Substitutions in an antibody Fv modelled against ThiS

The target was the thiamine biosynthesis protein ThiS from Filimonas.

Target sequence: MQVQINHQSFSLPEGQPASVTQLLQQAGFTGQTGIALAVNNKVVPRHLWPFHLLQQGDSITLISATQGG

Starting Fv, numbered sequentially along each chain: VH: EVQLVESGAEVKKPGASVKVSCKASGYTFTDYVIHWVRQAPGQRLEWMGWIYPENGNTKYSQKFQDRVTITRDTSASTAYMELSSLRSEDTAIYYCAREDYDDSYDDPFDIEGMLAYWGQGTLVTVSS VL: QSALTQPASVSGSPGQSITISCTGTSSDFGGGYYISWFQQHPGKAPKLMLYDVSNRPSGVSSRFSGSKSGNTASLTISGLQAEDEADYYCSSLDINAIYVFGGGTKLTVL

Here is the predicted structure of the unmutated complex.
């Protein structure tokens, strides 16, 4: 399955639906705080990331929420 | 105040289906996951599945995946659990429960599983 | 895995401390997976007592505490009271968003 993260292609394993949480794990965002995220221009709150299942061609926007904080 | 109110008790015959409703109030329905959990008399709690009401995404327990369907009606702030091909061992209390979260956590891998709000339970009796 | 392992029953006397264990696999407990604990009195829905191993929701007595070591989580009830007599369940939500309950433990207060 192919998705985009900030306009860059990212491949996910076939055969099972992947959540936003699983995408972030595979993309190496471990330990990063203050992340805001949208899927197809709709914000997904952090507590819903494990339950938001991604689809082929989804566009993910990652934003650091703690600029200058 | 967060409330989950389930539909009334049901009596069914083997082979039938049952659909239990869970009406949510006191919060934005689409912002929280609803789980379905059952408990046969004298038995343990069994997780059946969840629904993310905003987009209708679901996951089901492997035990129930062939017979359970979880849906929602966002305009009615209501989740539904339908169990088909009922057997006598499906006699149980069926609960809906809502996820909650602790906003002091900012780690993307902090998976809480925090079932803080429960419906009153719906007794489904399947007579053999 | 399909269930977490708990002892079938535990007992204690008023004023004592008791501990209920919950054992899973490394896949149940590794990688940020967190344990919740529920108390259930007869005829009632379960009540969340602890989440994320050791955190108490508002309104839960500080007599209830939790810990985890390896693949075993523990619920400790100090100053045991008659009202603590209930069934207790642990649970986990894994990274695949699969939820599982333990088999439950009946606590008897003697």
């Amino acid at each position: 399955m192919q998705v985009q993260i900030n306009h860059q292609s990212f491949s996910l394993p076939e055969g099972q639906p992947a959540s936003v949480t699983q995408l972030l794990q595979q993309a190496g965002f471990t330990g990063q705080t203050g992340i805001a995220l949208a899927v197809n221009n709709k914000v997904v709150p952090r507590h819903l990331w494990p339950f938001h299942l991604l689809q082929q061609g989804d566009s993910i926007t990652l934003i650091s929420a703690t600029q200058g904080g | 105040e967060v409330q989950l109110v389930e539909s009334g008790a049901e009596v069914k015959k083997p082979g039938a289906s049952v659909k239990v409703s869970c009406k949510a109030s006191g919060y934005t329905f689409t912002d929280y996951v609803i789980h379905w959990v059952r408990q046969a008399p004298g038995q343990r709690l069994e997780w059946m599945g969840w629904i993310y009401p905003e987009n209708g995404n679901t996951k089901y327990s492997q035990k129930f995946q062939d017979r359970v369907t979880i849906t929602r009606d966002t305009s009615a702030s209501t989740a539904y659990m339908e169990l088909s091909s009922l057997r006598s061992e499906d006699t149980a209390i069926y609960y809906c429960a809502r996820e909650d979260y602790d906003d002091s956590y900012d780690d993307p891998f902090d998976i809480e599983g925090m079932l803080a709000y429960w419906g009153q339970g719906t007794l489904v009796t399947v007579s053999s | 895995q399909s269930a977490l392992t708990q002892p079938a029953s535990v007992s204690g006397s008023p004023g004592q401390s008791i501990t209920i264990s919950c054992t899973g696999t490394s896949s149940d407990f590794g990688g940020g997976y967190y344990i919740s604990w529920f108390q259930q009195h007869p005829g009632k829905a379960p009540k969340l007592m602890l989440y994320d191993v050791s955190n108490r929701p508002s309104g839960v007595s500080s007599r209830f505490s939790g810990s985890k070591s390896g693949n075993t989580a523990s619920l400790t009830i100090s100053g045991l009271q008659a009202e603590d007599e209930a069934d207790y369940y642990c649970s986990s939500l894994d990274i695949n968003a699969i939820y599982v309950f333990g088999g439950g433990t009946k606590l008897t207060v003697l």

All structures and changes in binding were computed predictions, and none was checked by experiment.

The first mutant, heavy-chain Y52E with light-chain N96L, left computed binding about level. In CDR-H2, Tyr52 had rested against target Leu48, Phe51 and His52, whereas glutamate kept only His52 and hydrogen-bonded to it. In CDR-L3, leucine still touched target Gln22 but could not make the hydrogen bond of Asn96. Gains and losses may have cancelled. The starting design remained the parent sequence, the best so far and the basis for the next mutant.

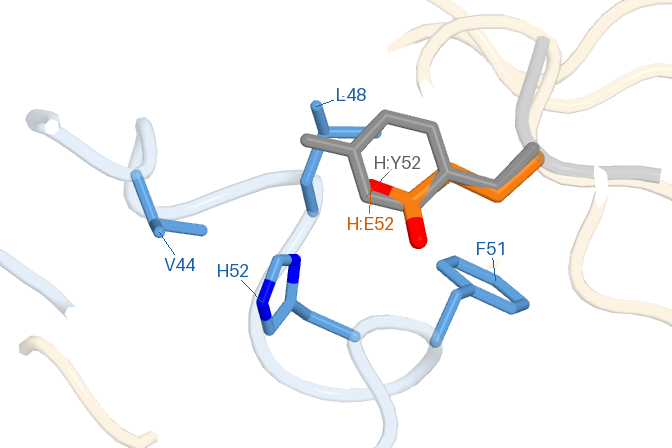
Heavy-chain Y52E beside target Leu48, Phe51 and His52, with the old side chain gray, the new one orange and the target blue. Only one of the repeated predictions is pictured each time, with dashes for its possible hydrogen bonds; only those that persist from model to model count as bonds in the text.

Heavy-chain D31E/Y32T/Y105V also made no appreciable difference to predicted binding and was not kept. Positions 31 and 105 hydrogen-bonded to target His47 and Arg46, respectively, through their own backbones, which probably explains why the bonds survived new side chains. Val105 added some packing against Arg46, while Thr32, like the tyrosine before it, only grazed the target.

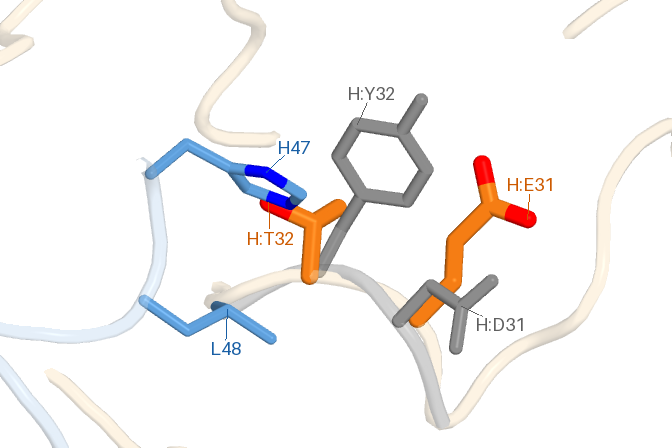
Heavy-chain D31E and Y32T near target His47 and Leu48.

Heavy-chain Y52R/F109R was predicted to impair binding severely, and the mutant could not be placed reliably on the target. Phe109 in CDR-H3 had lain against target Thr21, Leu24, Gln25, Phe29 and Thr30, where a helix runs into a loop. A charged arginine seems a poor substitute for a ring on that partly hydrophobic surface, although the loss of the Tyr52 ring may also have mattered.

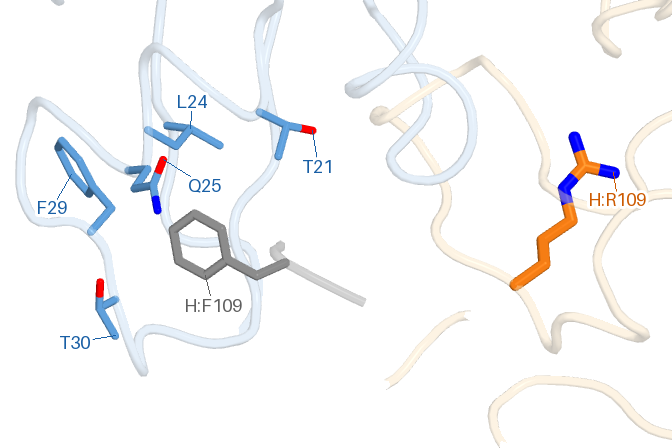
Heavy-chain F109R, overlaid on the parent pose, with target Thr21, Leu24, Gln25, Phe29 and Thr30.

With heavy-chain W50V/N55E/P108N, computed binding went down sharply and no dependable binding mode emerged. Trp50 had contacted target Phe51, Pro108 had contacted target Trp49, and Asn55 had only brushed target His52. Shrinking the tryptophan and replacing the proline with a polar residue could each have removed nonpolar contact with an aromatic ring.

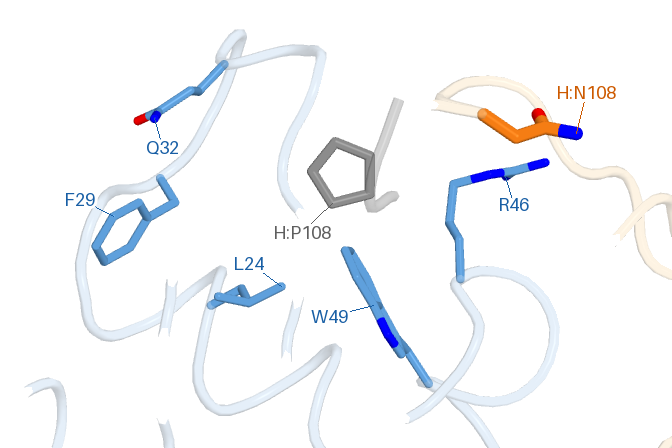
Heavy-chain P108N, overlaid on the parent pose, with target Leu24, Phe29 and Trp49.

Heavy-chain Y32S/E54S with light-chain A97V was less likely to bind, by the model, and its placement was uncertain. Serine could not reproduce the salt bridge from Glu54 to target Lys42, and valine added branching where Ala97 already touched target Phe51. Either seems a likelier cause than the loss of Tyr32, which had hardly touched the target.

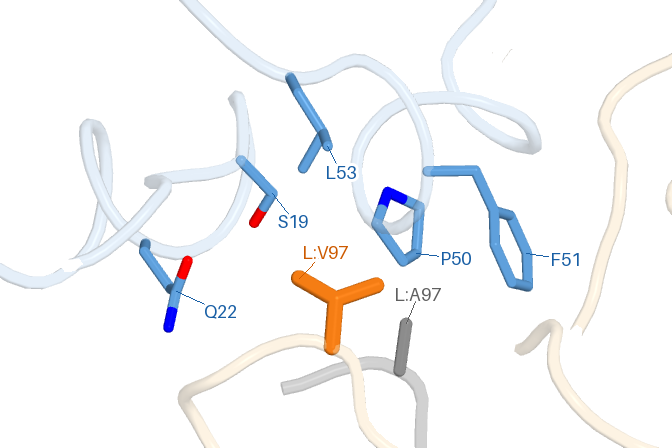
Light-chain A97V near target Pro50, Phe51 and Leu53.

Heavy-chain V33L/D103Y/P108N was predicted to weaken binding, again without a trustworthy structure. Leucine may have crowded target Phe51, which Val33 already reached, and Asn108 once more offered a polar group to target Trp49. Asp103 had made no consistent contact, so the effect of its replacement was unclear.

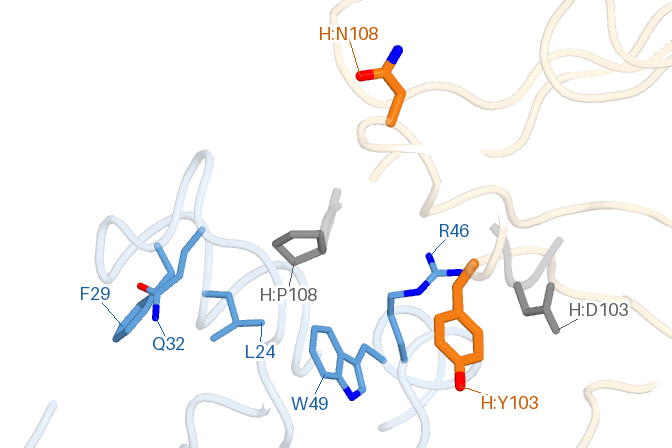
Heavy-chain P108N and D103Y, overlaid on the parent pose, near target Phe29, Arg46 and Trp49.

Computed binding went down for heavy-chain D102N/P108N, which also lacked a reliable pose. Asp102 had been only at the fringe of target Arg46, though neutralizing it may have cost some charge attraction. All three mutants containing Asn108 had lost ground, casting suspicion on a polar side chain there, but that substitution was never tested alone. The starting design was still the parent sequence.

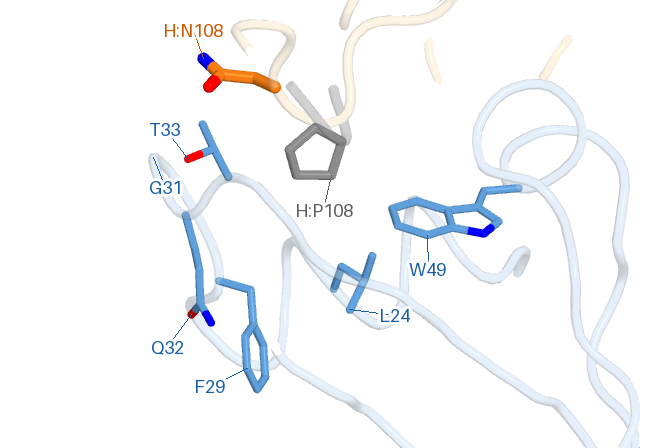
Heavy-chain P108N, overlaid on the parent pose, with target Leu24, Phe29, Gln32 and Trp49.

Heavy-chain N55L/P108I was predicted to strengthen binding and became the parent sequence. Where proline had reached only target Trp49, Ile108 also met Leu24, Phe29, Gln32 and Ile35, apparently filling a largely hydrophobic patch. Unlike proline, isoleucine has a backbone NH, and this residue formed a backbone-to-backbone hydrogen bond with target Gln32. Neighboring heavy-chain Asp107 gained contact with target Gly31, and Leu55 settled against target His52. The contacts changed most around position 108, though the two substitutions were not separated.

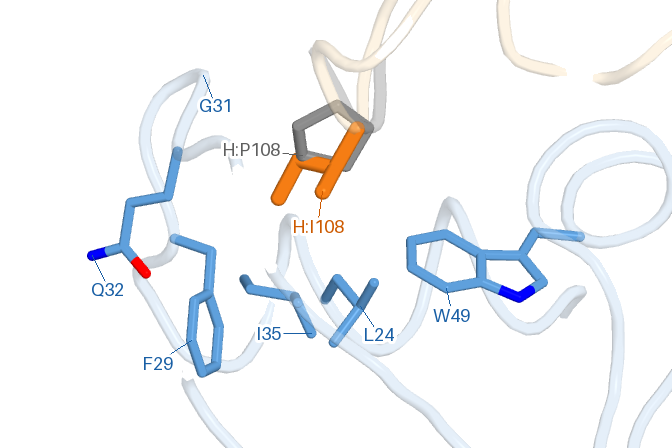
Heavy-chain P108I among target Leu24, Phe29, Gln32, Ile35 and Trp49.

Heavy-chain D107E/F109Y was far less likely to bind, by the model, which found no convincing arrangement for it. Asp107 had sat against target Gly31 while its backbone hydrogen-bonded to target Arg46. Both substitutions were chemically conservative, but the longer acid may have disturbed the loop, or the tyrosine hydroxyl may have found no room near target Leu24 and Phe29.

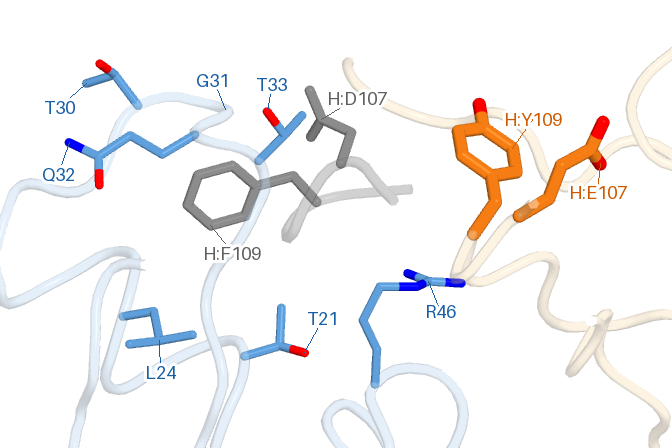
Heavy-chain F109Y and D107E, overlaid on the parent pose, with target Thr21, Leu24, Gly31 and Arg46.

Heavy-chain D107E/I108F likewise brought a large drop in computed binding and no credible complex. A rigid phenyl ring may have been too bulky for the space that isoleucine occupied among target Leu24, Phe29, Ile35 and Trp49. Since Glu107 was shared with the previous mutant, however, it could have accounted for both results.

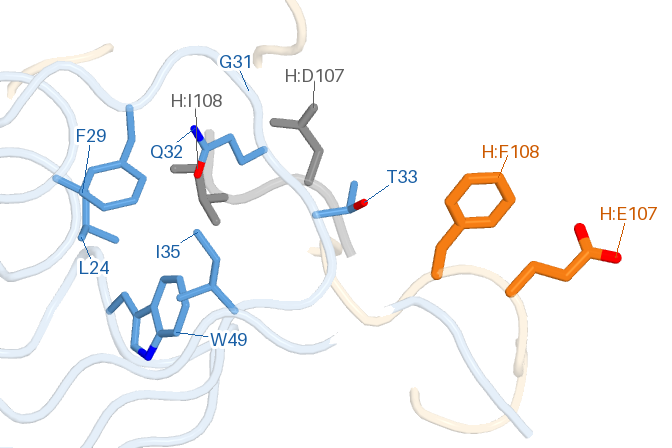
Heavy-chain I108F and D107E, overlaid on the parent pose, with target Phe29, Gly31, Ile35 and Trp49.

Heavy-chain D106F with light-chain Y34E/I95V was predicted to impair binding greatly, leaving the pose unresolved. Asp106 had touched target Thr33 and hydrogen-bonded to the backbone of target Gly34, a polar role that a phenyl ring cannot fill. In the light chain, valine shortened the side chain that reached target Thr21, and Glu34 put a charge at a position with no regular target contact.

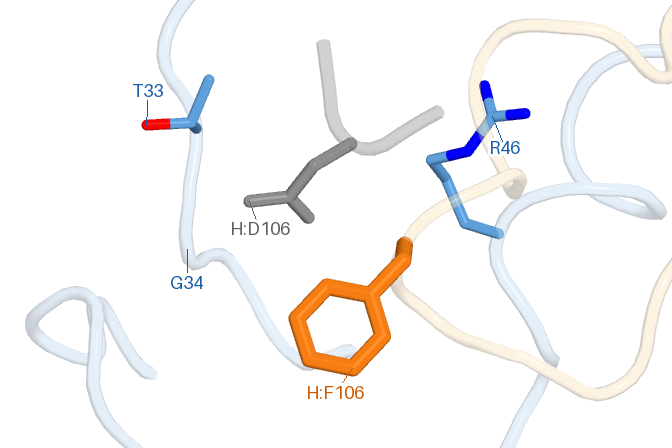
Heavy-chain D106F, overlaid on the parent pose, with target Thr33, Gly34 and Arg46.

Heavy-chain E99T with light-chain G32Y was predicted to improve binding, and both substitutions entered the parent sequence. The contacts did not explain the gain: Glu99 had touched target Phe51, whereas neither Thr99 nor light-chain Tyr32 consistently met the target. Removing a charge from beside an aromatic ring may have helped, as may an indirect effect on loop shape.

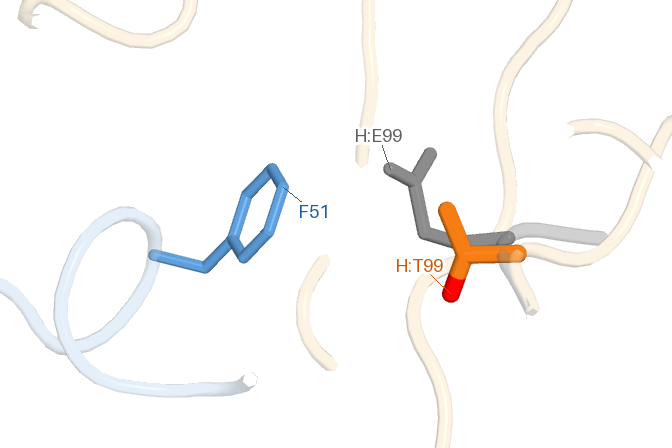
Heavy-chain E99T beside target Phe51.

Computed binding went down for heavy-chain W50L with light-chain A97W, which was not retained. Leu50 still touched target Phe51, and Trp97 still touched Pro50 and Phe51, but the antibody shifted. Some hydrogen bonds appeared, while those from heavy-chain Asn57 to target Leu53 and from heavy-chain Tyr105 to target Arg46 were lost. Moving the bulky ring from one chain to the other seemed to preserve contact with Phe51 at a cost to the surrounding fit.

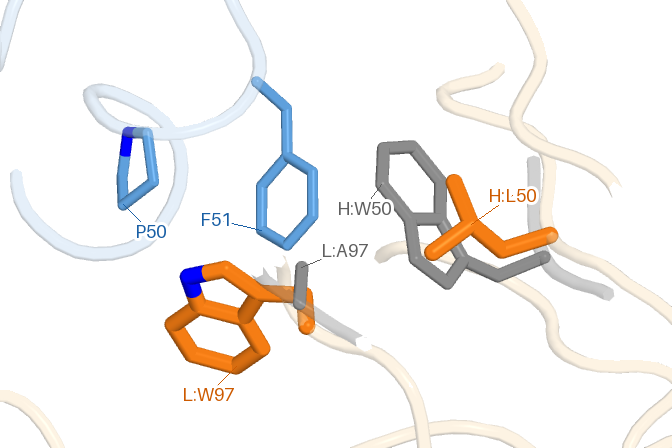
Light-chain A97W and heavy-chain W50L near target Pro50 and Phe51, with the old binder overlaid on the new pose.

Heavy-chain Y52N/L55N/Y105D was more likely to bind, by the model, and became the parent sequence. Asn52 gave up the tyrosine's contacts with target Leu48 and His52 but stayed against Phe51 and hydrogen-bonded to its backbone. Position 55 returned to asparagine and only skimmed His52, so leucine was not essential there. Asp105 kept the backbone hydrogen bond to target Arg46 and may have added charge attraction, although no salt bridge was seen. Elsewhere in the heavy chain, Asp31 regained its hydrogen bond to target His47, while Asn57 and Asp106 lost theirs to target Phe51 and Gly34, respectively.

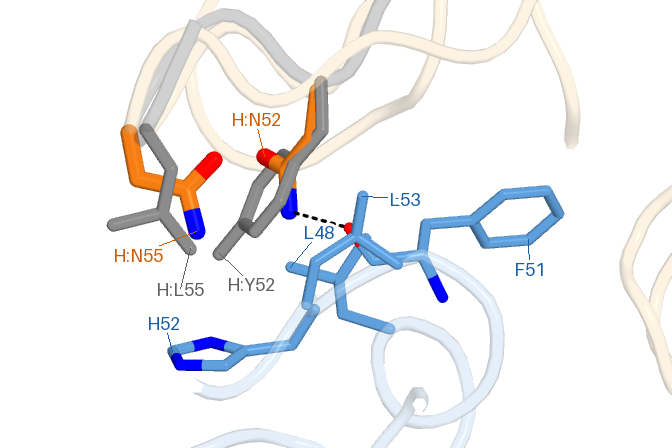
Heavy-chain Y52N and L55N with target Leu48, Phe51, His52 and Leu53.

Heavy-chain W50E/E112D was predicted to weaken binding drastically and yielded no reliable structure. Trp50 had lain against target Phe51 and Leu53, nonpolar partners ill suited to a carboxylate, whereas Glu112 had made only glancing contacts. Valine, leucine and glutamate at position 50 had each appeared in a poorer mutant, suggesting that the large ring mattered, though each came with other substitutions.

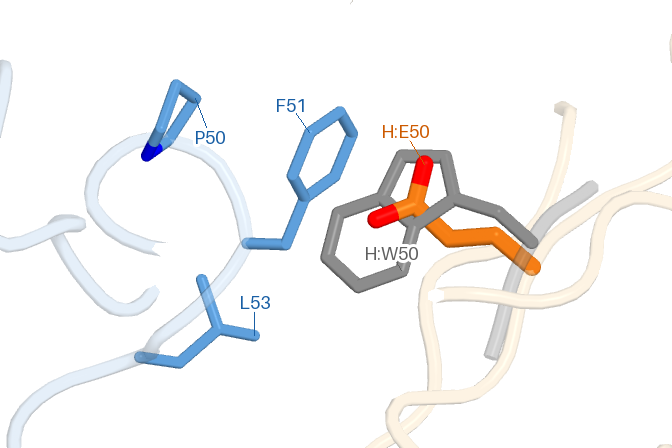
Heavy-chain W50E, overlaid on the parent pose, with target Pro50, Phe51 and Leu53.

Heavy-chain N52Y/D105S/D107N was less likely to bind, by the model, and was not kept. Tyr52 recovered contact with target Leu48 and His52 but lost the hydrogen bond to the Phe51 backbone, and the bond from heavy-chain Asp31 to target His47 disappeared. Ser105 and Asn107 kept their backbone hydrogen bonds to target Arg46, yet both lacked the negative charge. The result was consistent with a benefit from Asn52, from acids near Arg46, or from both.

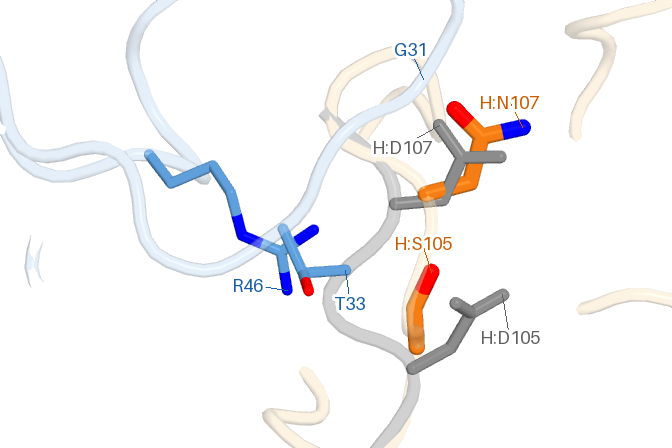
Heavy-chain D107N and D105S with target Gly31, Thr33 and Arg46.

The best design overall carried heavy-chain Y52N/E99T/Y105D/P108I and light-chain G32Y. It was far more likely to bind than the starting design, by the model, and its interface was predicted with moderate confidence.

Final sequence: VH: EVQLVESGAEVKKPGASVKVSCKASGYTFTDYVIHWVRQAPGQRLEWMGWINPENGNTKYSQKFQDRVTITRDTSASTAYMELSSLRSEDTAIYYCARTDYDDSDDDIFDIEGMLAYWGQGTLVTVSS VL: QSALTQPASVSGSPGQSITISCTGTSSDFGGYYYISWFQQHPGKAPKLMLYDVSNRPSGVSSRFSGSKSGNTASLTISGLQAEDEADYYCSSLDINAIYVFGGGTKLTVL

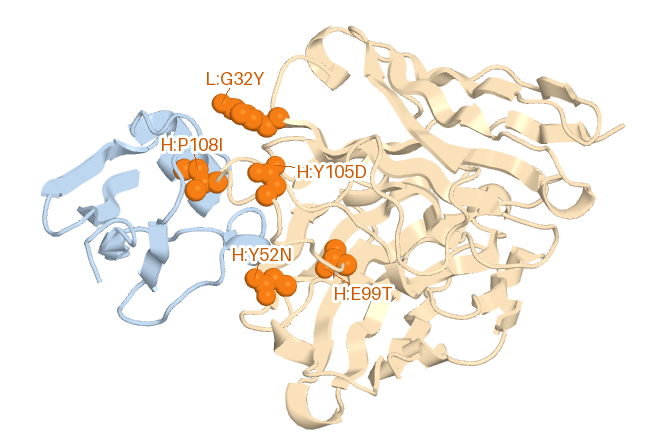
The final complex, with the target pale blue, the binder pale orange and the side chains that differ from the start as orange spheres.

Overall, the predictions favored hydrophobic side chains on two parts of ThiS. The patch around target Leu24, Phe29, Ile35 and Trp49 suited a branched aliphatic residue at heavy-chain 108 beside phenylalanine at 109. Target Phe51 suited a surround of heavy-chain Val33 and Trp50 and light-chain Leu93 and a small Ala97, with heavy-chain Asn52 hydrogen-bonding to its backbone. Around these sites, the favored design kept heavy-chain Glu54 for target Lys42, light-chain Asn96 for target Gln22, and short acids at heavy-chain 105 to 107 near target Arg46 and the Gly31 to Gly34 loop. Heavy-chain 31 and 105 bonded through the backbone and tolerated different side chains.

The predictions argued against replacing heavy-chain Trp50 or Phe109, placing asparagine or phenylalanine at 108, enlarging the aspartates at 106 and 107, and adding bulk at light-chain 97. Because every mutant combined substitutions, these preferences remained inferences about the individual positions.